The target is the ferredoxin subunit of methanesulfonate monooxygenase, from Pseudomonadota.

Target sequence: MTWQKVCAADDIANNTLQRFEVDGVAIVVANYGDGFQAIAPYCPHMEEPLHESGILETSGVLTCSKHLWQWDIRTGEMVGMAEKSLLCYEIKVEAGDVLINLEKELVYEYDEEDELDDDDFFN

Starting binder sequence: SFSKEEKREMFKESAKEFLAIAKRLISLGKKEPQYSEKDRKAFTKEAFAESVKDFVKDFKRRIRRLQ

All structures and binding outcomes here were computed, not measured.

Step 1 combined Phe18Tyr and Asp58His in the binder. Phe18, in helix 1, lay against target Leu68 and Met81, while Asp58, in helix 3, hydrogen-bonded to target His45. Predicted affinity decreased, and the edits were dropped. Tyr18 kept only Leu68, His58 turned to target Trp69 and Glu83, and binder Ser51 lost its hydrogen bond to the target's Lys66 backbone. Either edit could have been responsible.

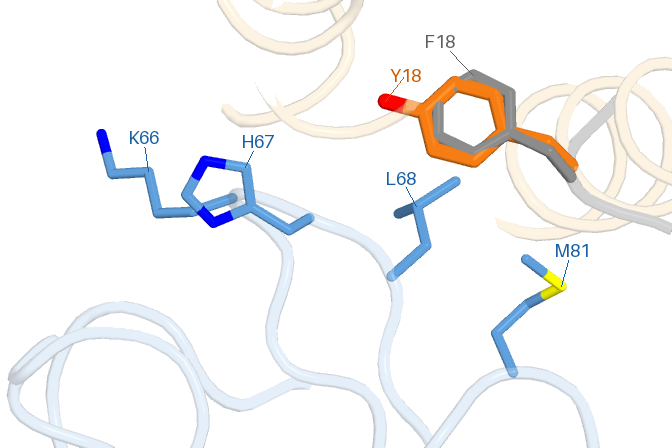
Phe18Tyr beside target Leu68 and Met81, with the old side chain gray, the new one orange and target residues blue. Dashes in these pictures mark polar contacts in a single prediction; only those that persist from model to model count as bonds in the text.

Step 2 made Ser27Glu, Asp54Gln and Lys60Asn. Ser27 had no lasting target contact. In helix 3, Asp54 hydrogen-bonded to target His67, and Lys60 touched target Phe121 and formed a salt bridge with Asp118. Predicted binding was much stronger, and this became the parent sequence for further edits. Glu27 stayed clear of the target, Asn60 bonded to its Asp120 backbone, and Gln54 spread across its His45, Met46 and His67. Glutamine's longer, uncharged side chain may have suited this acidic target, although no edit was isolated.

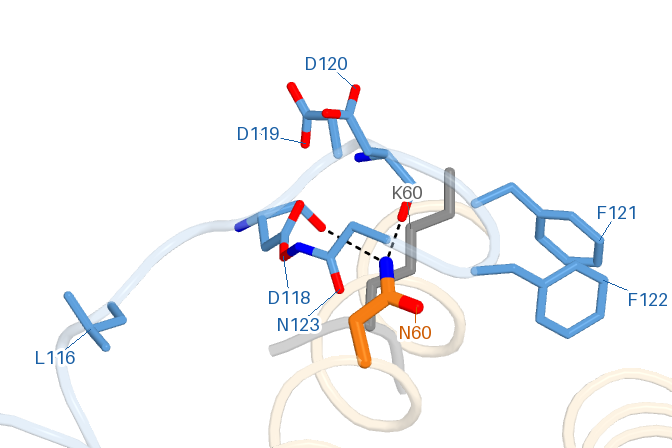
Lys60Asn near target Asp118, Asp120 and Phe121.

Step 3 tested Phe55Tyr, at a helix 3 residue resting on target Met81. Predicted binding weakened, so phenylalanine stayed. Tyrosine still touched Met81, leaving the contacts uninformative; its hydroxyl may have been costly to bury in nonpolar surroundings.

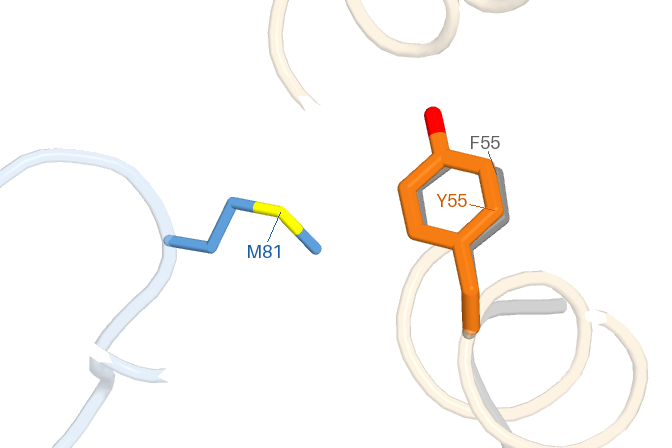
Phe55Tyr beside target Met81.

Step 4 paired Glu17Met with Ile21Val in helix 1. Glu17 touched target Gly80 and Met81, and Ile21 touched target Leu68, Gln70 and Met81. Predicted affinity was essentially unchanged, and the parent sequence stood. Both new residues lost Met81, while binder Tyr35 shifted toward target Glu57 and Thr58. Reaching Met81 from these positions appeared dispensable.

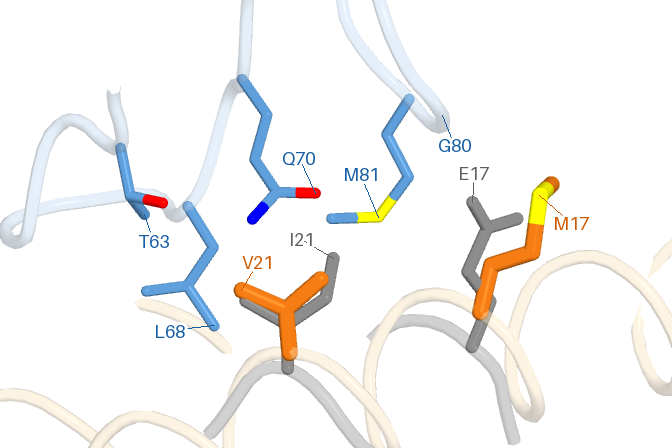
Ile21Val and Glu17Met near target Leu68, Gln70, Gly80 and Met81.

Step 5 made the reversion Asn60Lys, replacing the residue bonded to the target's Asp120 backbone. Predicted affinity increased, and the edit was carried forward. Lys60 and binder Ile63 both settled against target Phe121, and binder Lys7 regained a hydrogen bond to that residue's backbone. A long, positive side chain probably suited the target's aromatic, acidic tail. This also suggested that the gain in step 2 came from Asp54Gln, Ser27Glu or both.

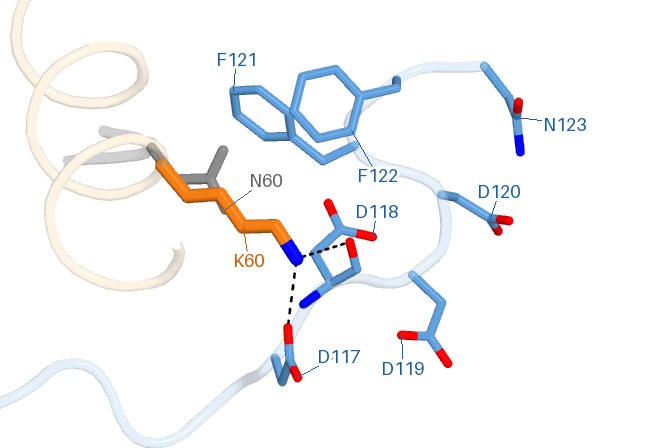
Asn60Lys near target Asp118, Asp120 and Phe121.

Step 6 introduced Arg8Lys, Lys38Glu and Lys60Arg. Arg8 lay against target Phe122 and bonded to its backbone. Lys38, in helix 2, touched target Glu52 and Ile55 and bonded to the Gly54 backbone, while Lys60 touched target Phe121. Predicted affinity fell sharply, and all were discarded. Lys8 and Arg60 still met their aromatic partners, but Lys8 lacked the hydrogen bond and Glu38 disengaged. Placing a negative charge near target Glu52 was a plausible cause, though it was not tested alone.

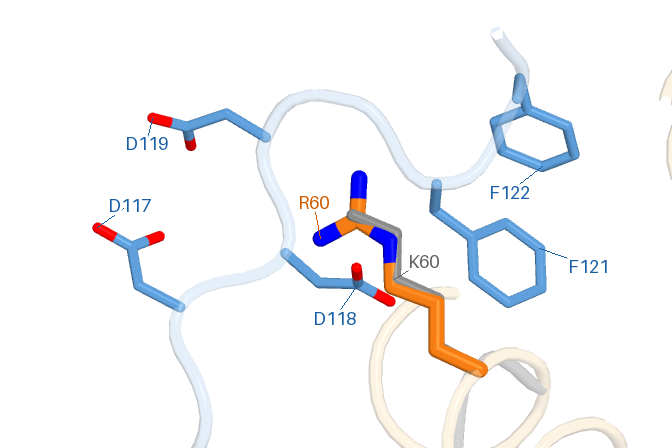
Lys60Arg near target Asp118, Phe121 and Phe122.

Step 7 made Ser36Ala and Asp39Ala in helix 2. Ser36 had no regular partner, and Asp39 only grazed target Ile55. Predicted binding grew stronger, giving a new parent sequence. Neither alanine added a contact, but binder Lys38 now nestled against target Gly54. Alanine's preference for helices, or the removal of a negative charge near an acidic target, may have helped.

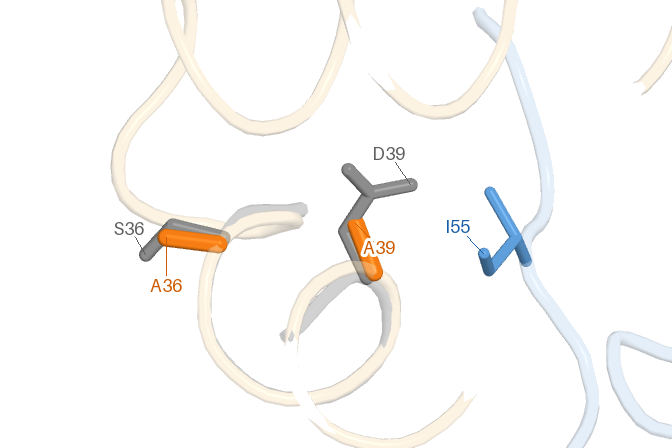
Asp39Ala and Ser36Ala, with target Ile55.

Step 8 tried Lys7Asn in helix 1, where lysine touched target Phe121 and Phe122 and bonded to the Phe121 backbone. Predicted affinity held steady, and the edit was not adopted. Asparagine preserved these interactions, suggesting that a positive charge was unnecessary here.

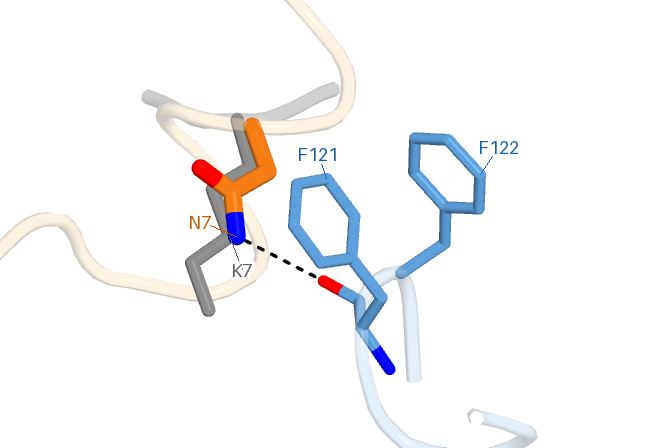
Lys7Asn beside target Phe121 and Phe122.

Step 9 combined Phe11Val, Ala22Leu and Phe43Leu. Phe11 lay against target Phe122, while Ala22 and Phe43 only brushed target Leu68. Predicted binding was weaker, and the parent sequence was retained. Val11 still reached Phe122 and Leu22 engaged Leu68, but Leu43 made no lasting contact and binder Leu25 lost target Thr63. Removing aromatic bulk may have disturbed the interface or the binder's own core.

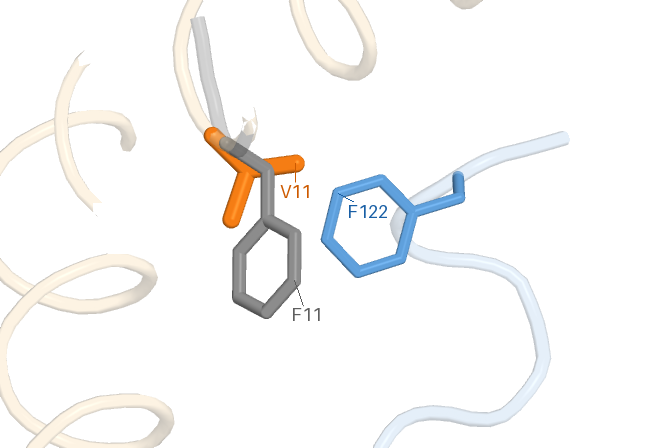
Phe11Val beside target Phe122.

Step 10 made Ile21Leu and Arg65Lys. Ile21 touched target Leu68, Gln70 and Met81, and Arg65, near the end of helix 3, formed a salt bridge with target Asp111. Predicted affinity stayed about level, so neither edit was kept. Leu21 held Leu68 and Gln70, whereas Lys65 gave up the salt bridge and only skimmed target Glu83. That bridge seemed to contribute little.

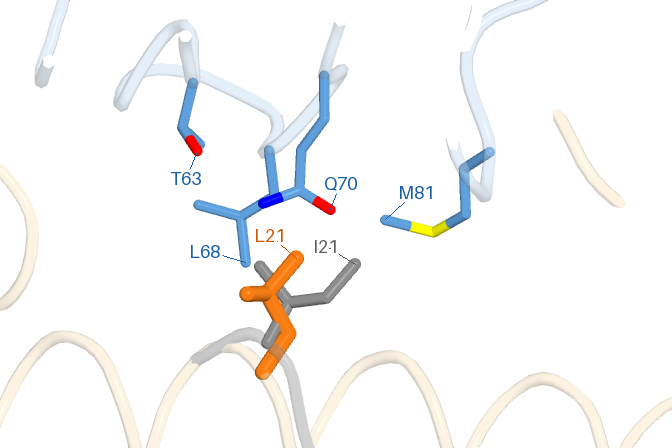
Ile21Leu near target Leu68, Gln70 and Met81.

Step 11 tested Ile21Ser alone, at the same site against target Leu68, Gln70 and Met81. Predicted affinity decreased, and isoleucine remained. The small, polar serine scarcely reached any of them. Since variants carrying valine or leucine were tolerated, the position probably needed nonpolar bulk more than an exact shape.

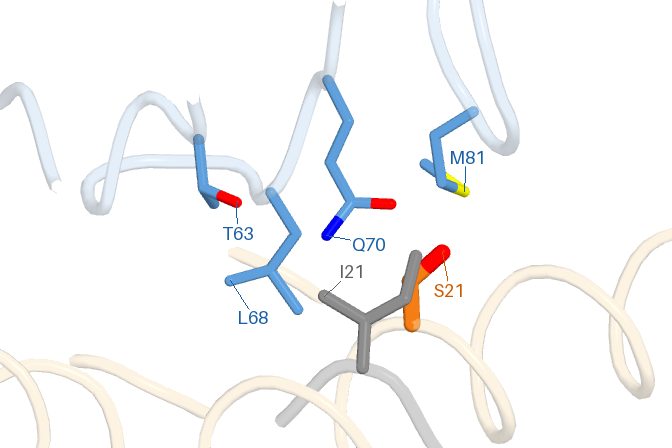
Ile21Ser near target Leu68, Gln70 and Met81.

Step 12 introduced Gln34Phe in helix 2, where glutamine lightly touched target Asn14 and Asn15. Predicted binding was comparable, and the edit was left behind. The ring rested on target Asn15 and Thr16, but this polar edge probably offered little hydrophobic reward.

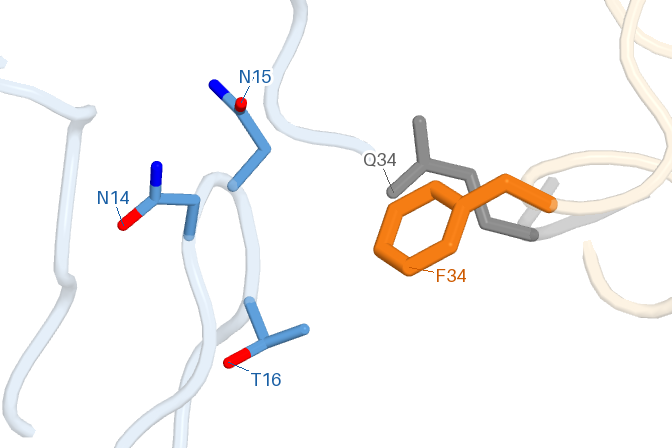
Gln34Phe near target Asn14, Asn15 and Thr16.

Step 13 made Lys12Arg, Ala20Ser and Lys23Glu, all at helix 1 positions without persistent target contacts. Predicted affinity did not move appreciably, and the parent sequence stood. The replacements also stayed off the target, which likely explained why even a charge reversal was tolerated.

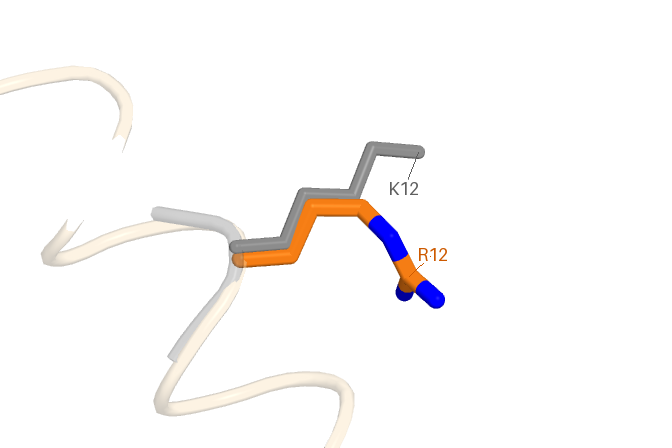
Lys12Arg, with no target residue close enough to be drawn.

Step 14 paired Ser51Asp with Gln54Asn in helix 3. Ser51 bonded to the target's Lys66 backbone, and Gln54 covered target His45, Met46 and His67. Predicted binding was far weaker, and both edits were rejected. Asp51 touched Lys66 without the hydrogen bond, while the shorter Asn54 bonded to His67 but lost His45 and Met46, resembling the original aspartate. Either loss, or the added negative charge, could have mattered.

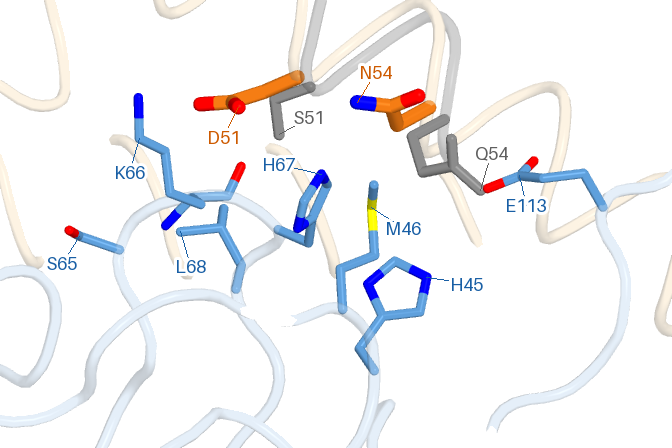
Gln54Asn and Ser51Asp near target His45, Met46, Lys66 and His67.

Step 15 combined Ala20Ser, Ala39Ser and Gln54Glu. Ala20 was off the interface, Ala39 grazed target Ile55, and Gln54 spanned target His45, Met46 and His67. Predicted affinity declined, leaving the parent sequence in place. Neither serine engaged the target, Glu54 lost His45, and binder Asp58 sat near the like-charged target Glu83. Because Ala20Ser had been tolerated in step 13, the charge at 54 or the loss of alanine at 39 seemed likelier causes.

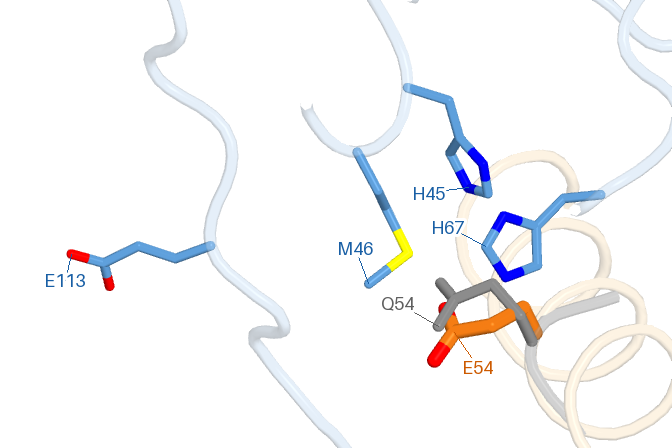
Gln54Glu near target His45, Met46, His67 and Glu113.

Step 16 made Phe18Gly and Arg65Gln. Phe18 lay against target Leu68 and Met81, and Arg65 paired with target Asp111. Weaker binding was predicted, and the edits were dropped. Gly18 hardly reached its former partners, and Gln65 left the target. Losing that salt bridge had been tolerated in step 10, which pointed toward the missing ring or glycine's tendency to loosen helices.

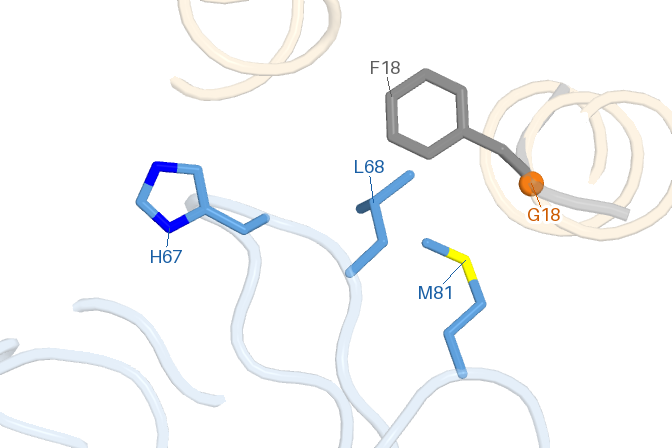
Phe18Gly near target Leu68 and Met81.

Step 17 tested Tyr35Phe in helix 2, where tyrosine lay along target Ile55 and Leu56 and bonded to the Leu56 backbone. Predicted affinity was much the same, so tyrosine stayed. Phenylalanine kept the nonpolar contacts without the hydrogen bond, suggesting that the hydroxyl added little.

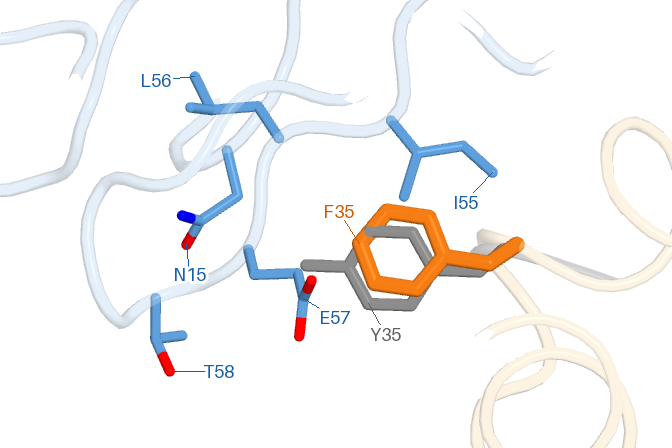
Tyr35Phe beside target Ile55 and Leu56.

The best design overall came from step 7 and carried Ser27Glu, Ser36Ala, Asp39Ala and Asp54Gln. Its interface was modelled confidently, and its predicted binding was much stronger than that of the starting binder.

Final binder sequence: SFSKEEKREMFKESAKEFLAIAKRLIELGKKEPQYAEKARKAFTKEAFAESVKQFVKDFKRRIRRLQ

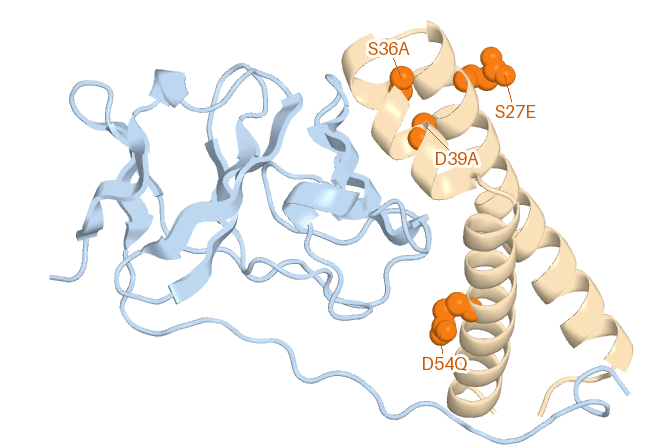
The whole final complex, with the target pale blue, the binder pale orange and side chains that differ from the start shown as orange spheres.

For this target, the predictions favor nonpolar cover over its Leu68 and Met81, supplied by phenylalanines at binder positions 18 and 55 and an aliphatic residue at 21. In helix 3, they favor Gln54 across target His45, Met46 and His67, with binder Ser51 and Asp58 hydrogen-bonding nearby, though these were only ever changed alongside other edits. At the target's tail, they favor binder Phe11 against Phe122 and lysine over asparagine at binder position 60, beside Phe121. Along the target's Gly54 to Leu56 strand, the favored design offers Lys38 and an aromatic ring at 35, with alanines at 36 and 39.

The predictions argue against a hydroxyl on the ring at binder position 55 or serine at 21. Less certainly, they disfavor shrinking the rings at 11 and 18, shortening Gln54, and placing acidic side chains at 38, 39, 51 or 54. Extra contact at the polar rim and the exchanges tried at 12, 20 and 23 brought no predicted benefit.